# Mutations in a minibinder against a Eubacteriales DUF402 domain-containing protein

The binder covers a mostly helical surface on a DUF402 domain-containing protein from Eubacteriales. Aromatic and aliphatic side chains form the middle of this patch, and polar residues, many of them acidic, surround it. All structures and binding changes described here are computed, not measured in the lab.

Target sequence: MTLKHKLANRPSWSRVLEKKYTCTRVDMDDFHGYVTRLDIIKVKKPLYVLMHRKKLKIADDHYRWFMLFPDEDHYSLTVMMDENDEIVQCYFDIVVKNELNEDGIPGFDDLYLDVVFTKDDNILLDEEDLSAALRKGDVSPDTADLAYFSALEIQRKVEGHYAQLVEWIFRCIKDLL

Starting binder: MFDFRFLYKLIRIILRRGESVEEIKKLVKEVLEEFKDKLSDKDYKRLEKFLNKFLDFFKKNNQ

The predicted pose of the binder on its target:
């Protein structure tokens, strides 16, 4: 009965042959938390995902992933950038909380739901997995309700406001550019 | 077990339609009345909590 745990430095990501990890603390009026940068220097094979019916390349040589780990919100954000520092997608994991492990690396327990944005679109992922976990007793009803509400908040704030999301992202990652 | 998967989807449809605060208040009231006798006390309290949080969130973000 264990949620999947994710770490900012992706230590078990076998697709990536060479990567560089950086972490900093950010405190702004509209963000308090850790921000990380993962330089993807060399991959075995490019990584593609489907968003509705559009194929997106989200990892390849010289791609960068920035992650935002707010102290008190129920999400973490992965900003996937191509080799030209252009955002390919913004990936919100719904989480119980963000915290550092004993080595000071940000991470979280994944609550199954993910909300993904591109410039023109968004999608909720893995609600079937959360429903199954609820039926099995792997998550409490209150925790599942929190996950759905957190996803709803994110979609309401970002849908129709993608430009504001991008502006905020670049302010948060400024010290790691 | 009462699962909010479909409630989430319904709320998303309502939000995209641009409903007013008053229309949302009315809908919340109607949903709560509809389910009053159809859920356990525990599940009804969950629904009430969720919909009231949503209404508060919606009011703040429609200013």
């Amino acid at each position: 009965m264990t949620l999947k745990h994710k770490l900012a430095n992706r230590p078990s990501w076998s697709r990536v042959l060479e990567k560089k990890y950086t972490c900093t603390r950010v405190d702004m009026d509209d963000f308090h938390g850790y921000v990380t940068r993962l330089d993807i220097i060399k991959v075995k094979k490019p990584l593609y995902v489907l968003m509705h019916r559009k194929k997106l390349k989200i990892a390849d040589d010289h791609y960068r992933w920035f992650m935002l780990f707010p102290d008190e919100d129920h999400y973490s954000l992965t900003v996937m950038m191509d080799e030209n520092d252009e955002i390919v997608q913004c990936y919100f994991d719904i989480v119980v909380k963000n915290e550092l492990n004993e080595d000071g690396i940000p991470g979280f327990d994944d609550l199954y739901l993910d909300v993904v944005f591109t410039k023109d679109d968004n999608i909720l992922l893995d609600e079937e997995d959360l429903s199954a976990a609820l039926r099995k007793g792997d998550v409490s009803p209150d925790t599942a309700d929190l996950a759905y509400f957190s996803a709803l908040e994110i979609q309401r704030k970002v849908e129709g406001h993608y430009a504001q999301l991008v502006e905020w992202i670049f302010r948060c990652i400024k010290d790691l550019l | 077990m009462f699962d909010f998967r479909f409630l989430y989807k319904l709320i998303r449809i309502i939000l995209r339609r641009g409903e007013s605060v008053e229309e949302i208040k009315k809908l919340v009231k109607e949903v709560l009345e509809e389910f009053k006798d159809k859920l356990s006390d525990k599940d009804y309290k969950r629904l009430e909590k969720f919909l009231n949080k949503f209404l508060d969130f919606f009011k703040k973000n429609n200013q």

The binder has 63 residues, and every residue numbered higher belongs to the target. Binder helix 1 sets Y8 among L124, Y148, A151 and L152, while helix 3 lays F50, F54 and F57 along the stretch from D145 to K157. Each variant is made from, and compared with, the template: the best design so far, initially the starting binder.

1. Modelling R12Y suggests much poorer binding to the target. In helix 1, R12 hydrogen-bonds to N122 and Q155, lies against L152 and forms a salt bridge with E159. Tyrosine touches Q155 and hydrogen-bonds to E159, but supplies no positive charge and no link to N122. Losing these polar interactions without replacement is the likely cost.

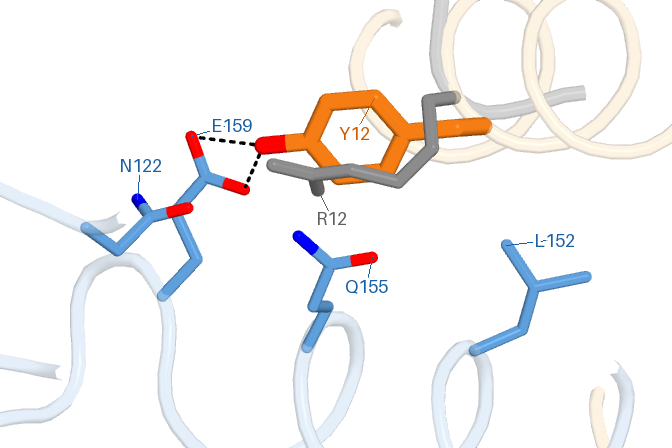
R12Y, with the old side chain in gray, the new one in orange and target residues N122, L152, Q155 and E159 in blue. Only one of the repeated predictions is pictured each time, with dashes for its possible hydrogen bonds; a bond that most other predictions lack is treated as absent in the text.

2. The F54I mutation is predicted to leave affinity about the same. In helix 3, F54 rests on L152, and isoleucine keeps that contact while also reaching F149. A branched hydrophobic side chain seems to serve as well as the ring, and the template keeps F54.

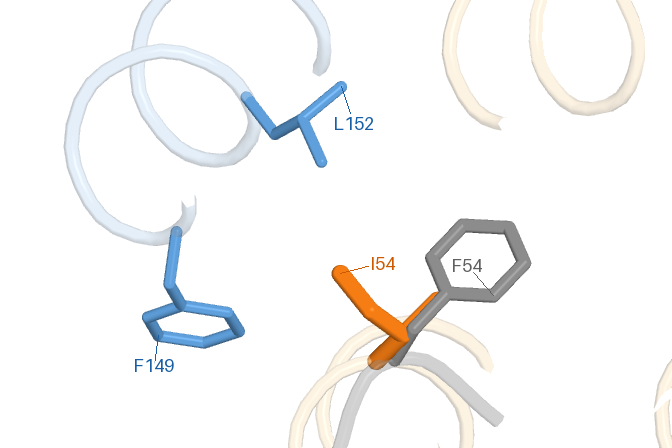
F54I beside target residues F149 and L152.

3. The expectation for R5Y, I11R, R16N and K53D together is that they greatly weaken binding. In the template, R5 lies against E127, E128 and Y148, I11 meets L152, R16 pairs with E159 and K53 touches F149. The variant cannot be placed reliably, so its contacts are unknown. Reduced positive charge may suit this acidic surface poorly, as may an arginine beside hydrophobic L152.

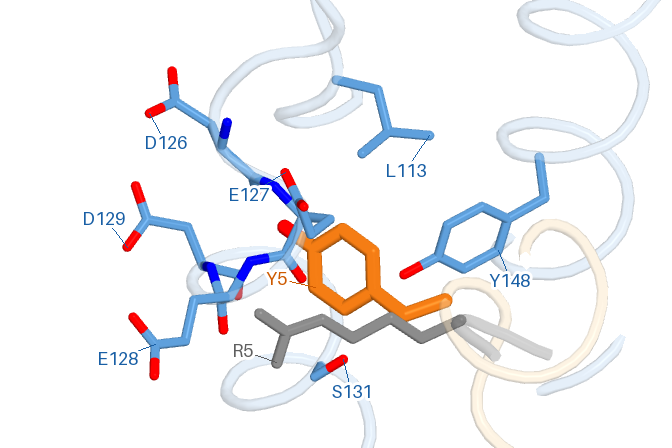
R5Y, with the variant laid onto the template's pose, near target residues E127, E128, S131 and Y148.

4. Following R12K, F58W and N62A, the binder is predicted to bind far more weakly. K12 keeps the hydrogen bond to N122 but loses the one to Q155 and the E159 salt bridge. W58 touches R156 as F58 does, while A62 gives up a hydrogen bond to that residue. Lysine does not reproduce arginine's network despite sharing its charge, although the loss cannot be assigned to one mutation.

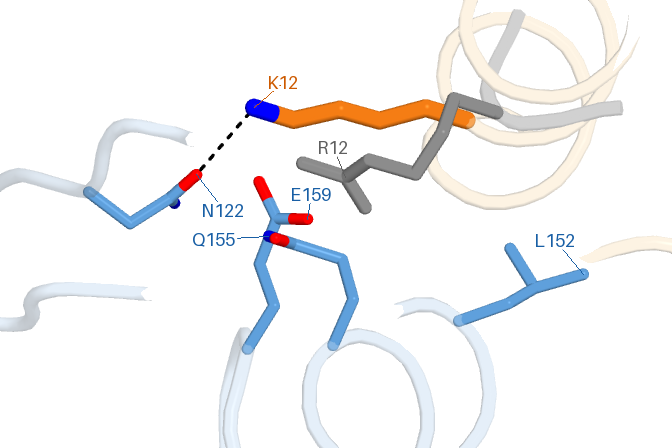
R12K with target residues N122, L152, Q155 and E159.

5. With D3T, predicted binding goes down sharply. D3, in the loop before helix 1, hydrogen-bonds to S131 and touches L134. Threonine is uncharged and branched, and the variant has no dependable binding position. The aspartate may help hold this end of the binder in place.

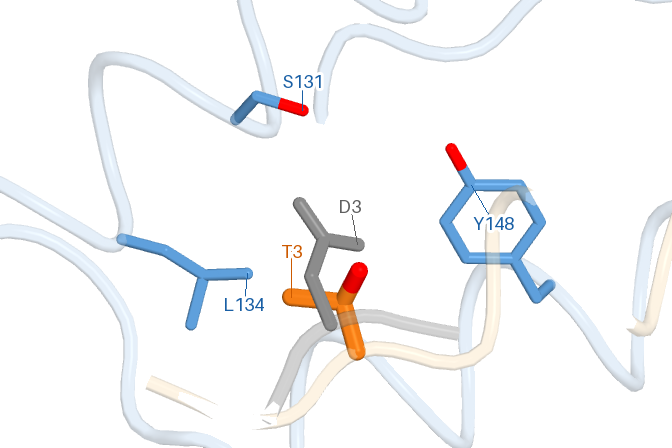
D3T near target residues S131, L134 and Y148.

6. For I11V, R12M, R46N and F57Y, the computed consequence is that binding worsens. M12 touches L152 and Q155 without arginine's polar bonds, and N46 loses both P141 and the D145 salt bridge. The binder shifts: V11 adds F149, Y57 moves to L146 and F149, and the M1 contacts and D3–S131 bond disappear. Removing salt bridges at both ends of the patch may allow this slide.

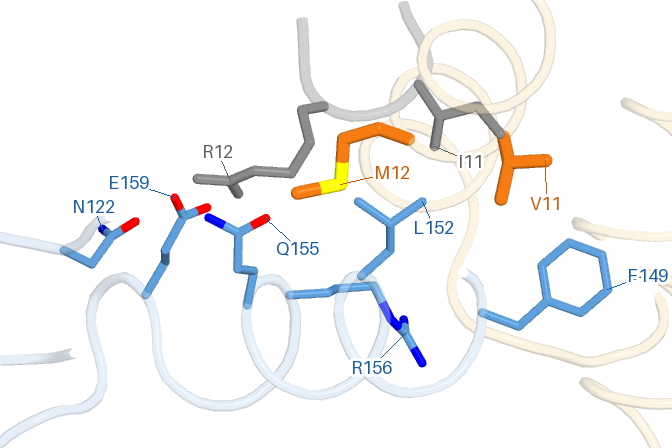
R12M and I11V with target residues N122, F149, L152, Q155 and E159.

7. Modelling R12S points to much poorer binding. Serine makes no lasting target contact, apparently being too short to reach N122, Q155 or E159 as arginine does. A new contact between binder F4 and Y148 does not make up the difference.

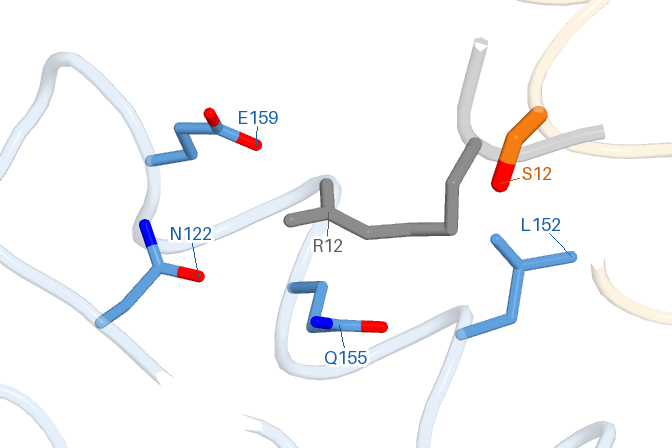
R12S with target residues N122, L152, Q155 and E159.

8. The R16L, F50I and F54Y mutations compromise predicted affinity. L16 trades the E159 salt bridge for contact with L152 and R156. I50 keeps F149 but loses D145 and Y148, and Y54 moves from L152 to F149. The binder shifts, again losing its M1 contacts and the D3–S131 bond. Both the missing charge and the smaller side chain at position 50 could contribute.

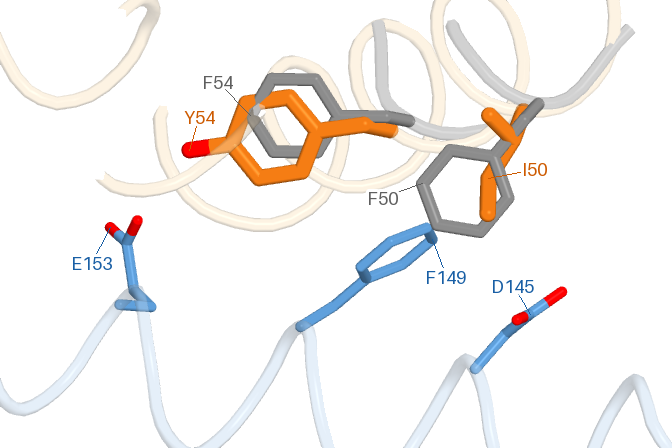
F50I and F54Y, with the template laid onto the new pose, near target residues D145, F149 and E153.

9. F4L, R5S, F54H and F57H are expected to weaken binding greatly. They alter F4 on D145, R5 on E127, E128 and Y148, F54 on L152, and F57 on E153, R156 and K157. No trustworthy placement emerges for the variant. Shorter side chains in helix 1 and more polar rings in helix 3 plausibly erode packing along both helices.

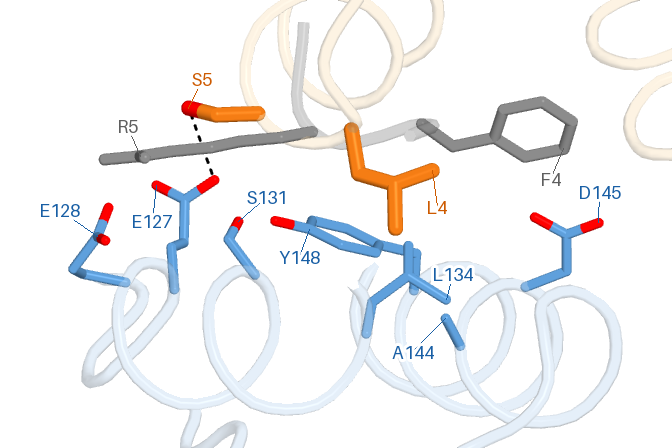
R5S and F4L near target residues E127, E128, D145 and Y148.

10. Following M1I, F4M, I11T and F54M, the modelled binder holds the target more weakly. I1 loses L134 and P141, M4 only grazes D145, T11 touches F149 as well as L152, and M54 exchanges L152 for F149. In the shifted pose, Y8 hydrogen-bonds to D145 and D3 leaves S131. The contacts do not reveal which mutation drives the move.

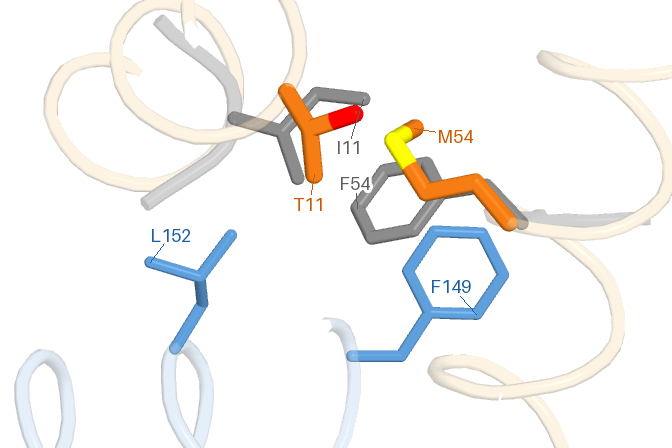
I11T and F54M, with the template laid onto the new pose, beside target residues F149 and L152.

11. With F4M, Y8R, F58M and N61Q, predicted binding goes down. Y8 sits among L124, Y148, A151 and L152 and hydrogen-bonds to Q155, whereas R8 retains only Y148. The binder shifts, leaving M4 scarcely touching D145, M58 on E153 and Q61 hydrogen-bonded to target D73. Arginine probably suits the hydrophobic site poorly, though its effect is not isolated.

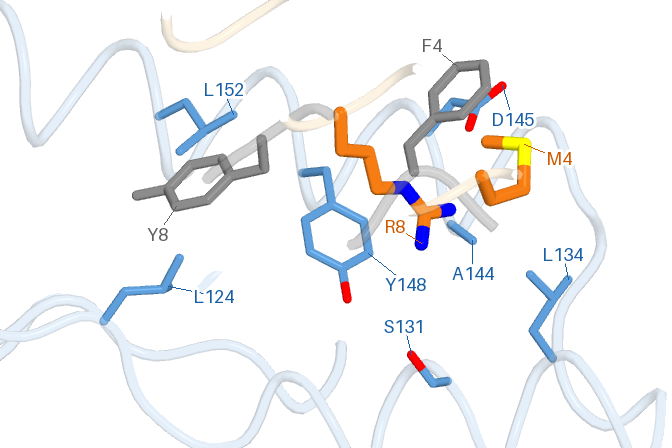
Y8R and F4M with target residues L124, D145, Y148 and L152.

12. For F4M alone, the computed consequence is that binding improves. Near the start of helix 1, F4 touches only D145, while M4 reaches Y148 too. The flexible methionine probably fits against that ring more easily. This variant becomes the template, and it suggests that the losses in variants 10 and 11 depend on their other mutations.

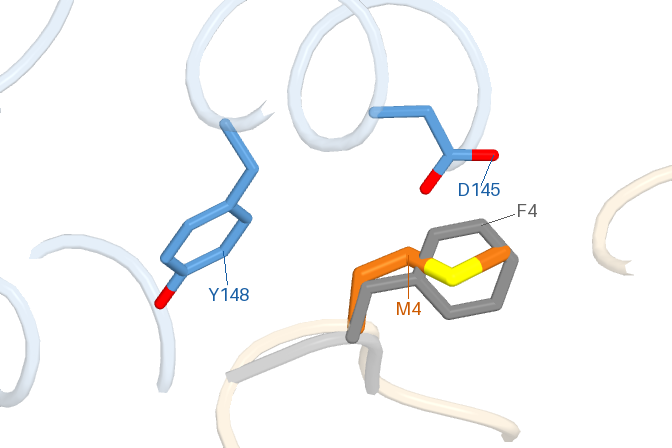
F4M beside target residues D145 and Y148.

13. Modelling L15I, F57M, F58Y and N61D suggests better binding. N61 only brushes K157, but D61 forms a salt bridge with R156. M57 keeps E153 and R156 and exchanges K157 for F149 and L152. I15 stays on R156, while Y58 loses steady contact and N62 loses its hydrogen bond. The new charge pair and hydrophobic packing are plausible sources of the gain, and all four mutations enter the template.

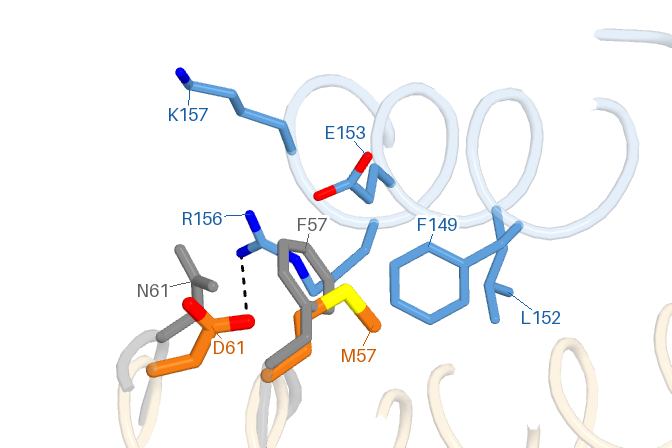
F57M and N61D with target residues F149, L152, E153, R156 and K157.

14. The F50Y mutation severely compromises predicted affinity. F50 sits against D145, Y148 and F149 at the heart of the interface, and with tyrosine the binder has no reliable pose. The only difference is a hydroxyl, which may lack room or a hydrogen-bonding partner there.

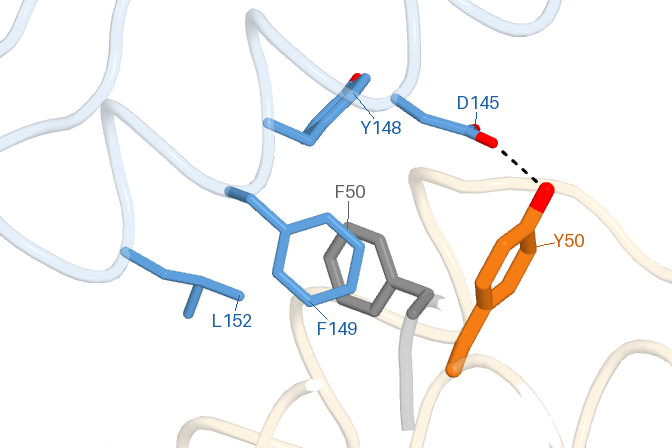
F50Y among target residues D145, Y148, F149 and L152.

15. The expectation for M4F, R16D and F50L is much weaker binding. The pose is too uncertain to show new contacts. M4F undoes the favorable change of variant 12, R16D puts an acid where arginine pairs with E159, and F50L removes the ring lying on D145, Y148 and F149. Each could contribute.

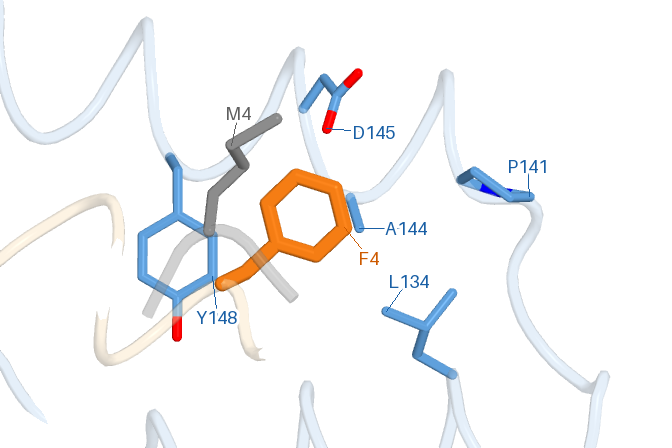
M4F near target residues L134, P141, D145 and Y148.

16. Following R16E, R46E, F54K and D61E, the binder is predicted to bind far more weakly. It adopts a different pose in which none of the new side chains holds a target contact. The salt bridges to E159, D145 and R156 are gone, as is F54's light touch on F149 and L152. Repulsion from the reversed charges at positions 16 and 46 is a likely factor.

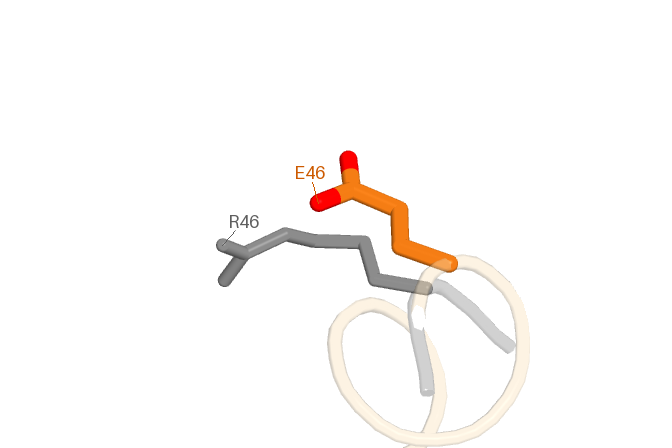
R46E, with the template laid onto the new pose and no target residue near enough to draw.

17. With Y8F, I11V, R12M and F54Y, predicted binding drops steeply. F8 leaves the tyrosine's site for D145, V11 loses L152, M12 touches only L152, and Y54 meets F149 and R156. The shift also separates D3 from S131 and M4 from D145. Neither F8 nor M12 preserves its predecessor's hydrogen bond to Q155, which may leave helix 1 poorly anchored.

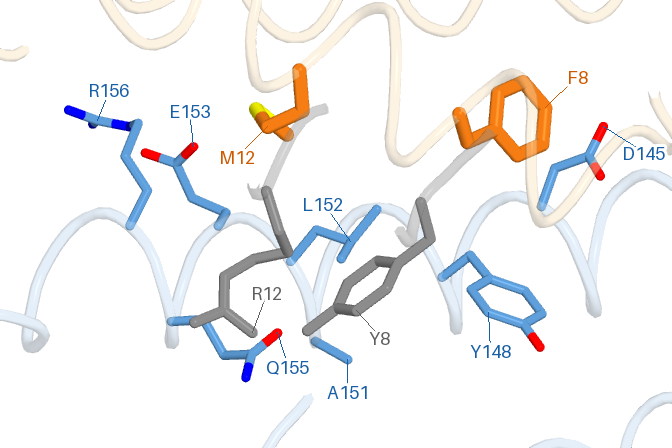
Y8F and R12M with target residues D145, Y148, A151, L152 and Q155.

18. For I11L, R12L and R16K, the computed consequence is that binding improves. L11 keeps L152, and L12 rests on Q155 without arginine's polar bonds. K16 maintains the E159 salt bridge and takes over the hydrogen bond to N122. Elsewhere, I15 gains contact with E159, F54 with L152 and Y58 with R156, while M57 leaves L152. The lysine's added role and the new packing may explain why R12 can be replaced here, although no variant separates these effects. All three mutations are kept.

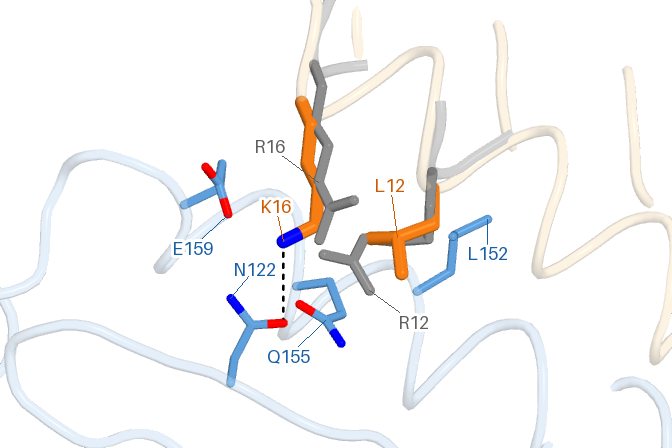
R12L and R16K with target residues N122, L152, Q155 and E159.

Variant 18 is the best design overall, with a confidently modelled interface and far better predicted binding than the starting binder. It carries F4M, I11L, R12L, L15I, R16K, F57M, F58Y and N61D.

Final binder: MFDMRFLYKLLLIIIKRGESVEEIKKLVKEVLEEFKDKLSDKDYKRLEKFLNKFLDMYKKDNQ

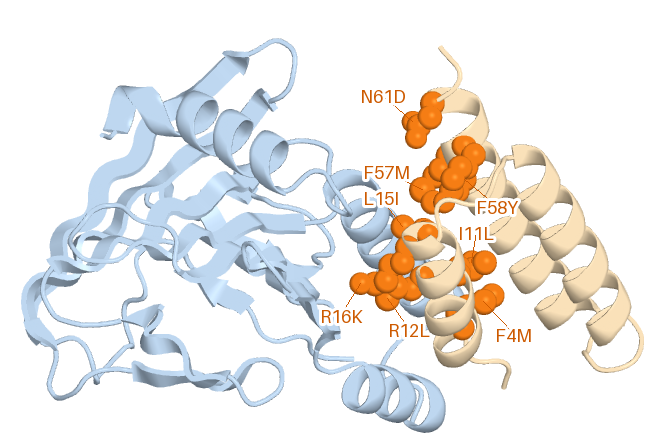
The final complex, with the target in pale blue, the binder in pale orange and side chains that differ from the start as orange spheres.

The predictions favor a hydrophobic binder face over target Y148, F149 and L152. Its center is Y8, which also hydrogen-bonds to Q155, and F50. Methionine is preferred to phenylalanine at position 4, the only gain traced to a single mutation. L11, I15 and M57 extend the face, and position 54 accepts phenylalanine or isoleucine.

Around that face, the predictions favor matched polar partners: D3 for S131, R46 for D145, D61 for R156, and a basic side chain reaching N122 and E159. That last role falls to R12, or to K16 when accompanied by L11 and L12. They disfavor threonine at position 3, tyrosine at 50, and replacing R12 without compensation. Combined mutations also argue, less directly, against acids at 16 or 46 and against replacing Y8. Every variant that shifts the binder and breaks the D3–S131 bond is predicted to bind more weakly, despite gaining other contacts.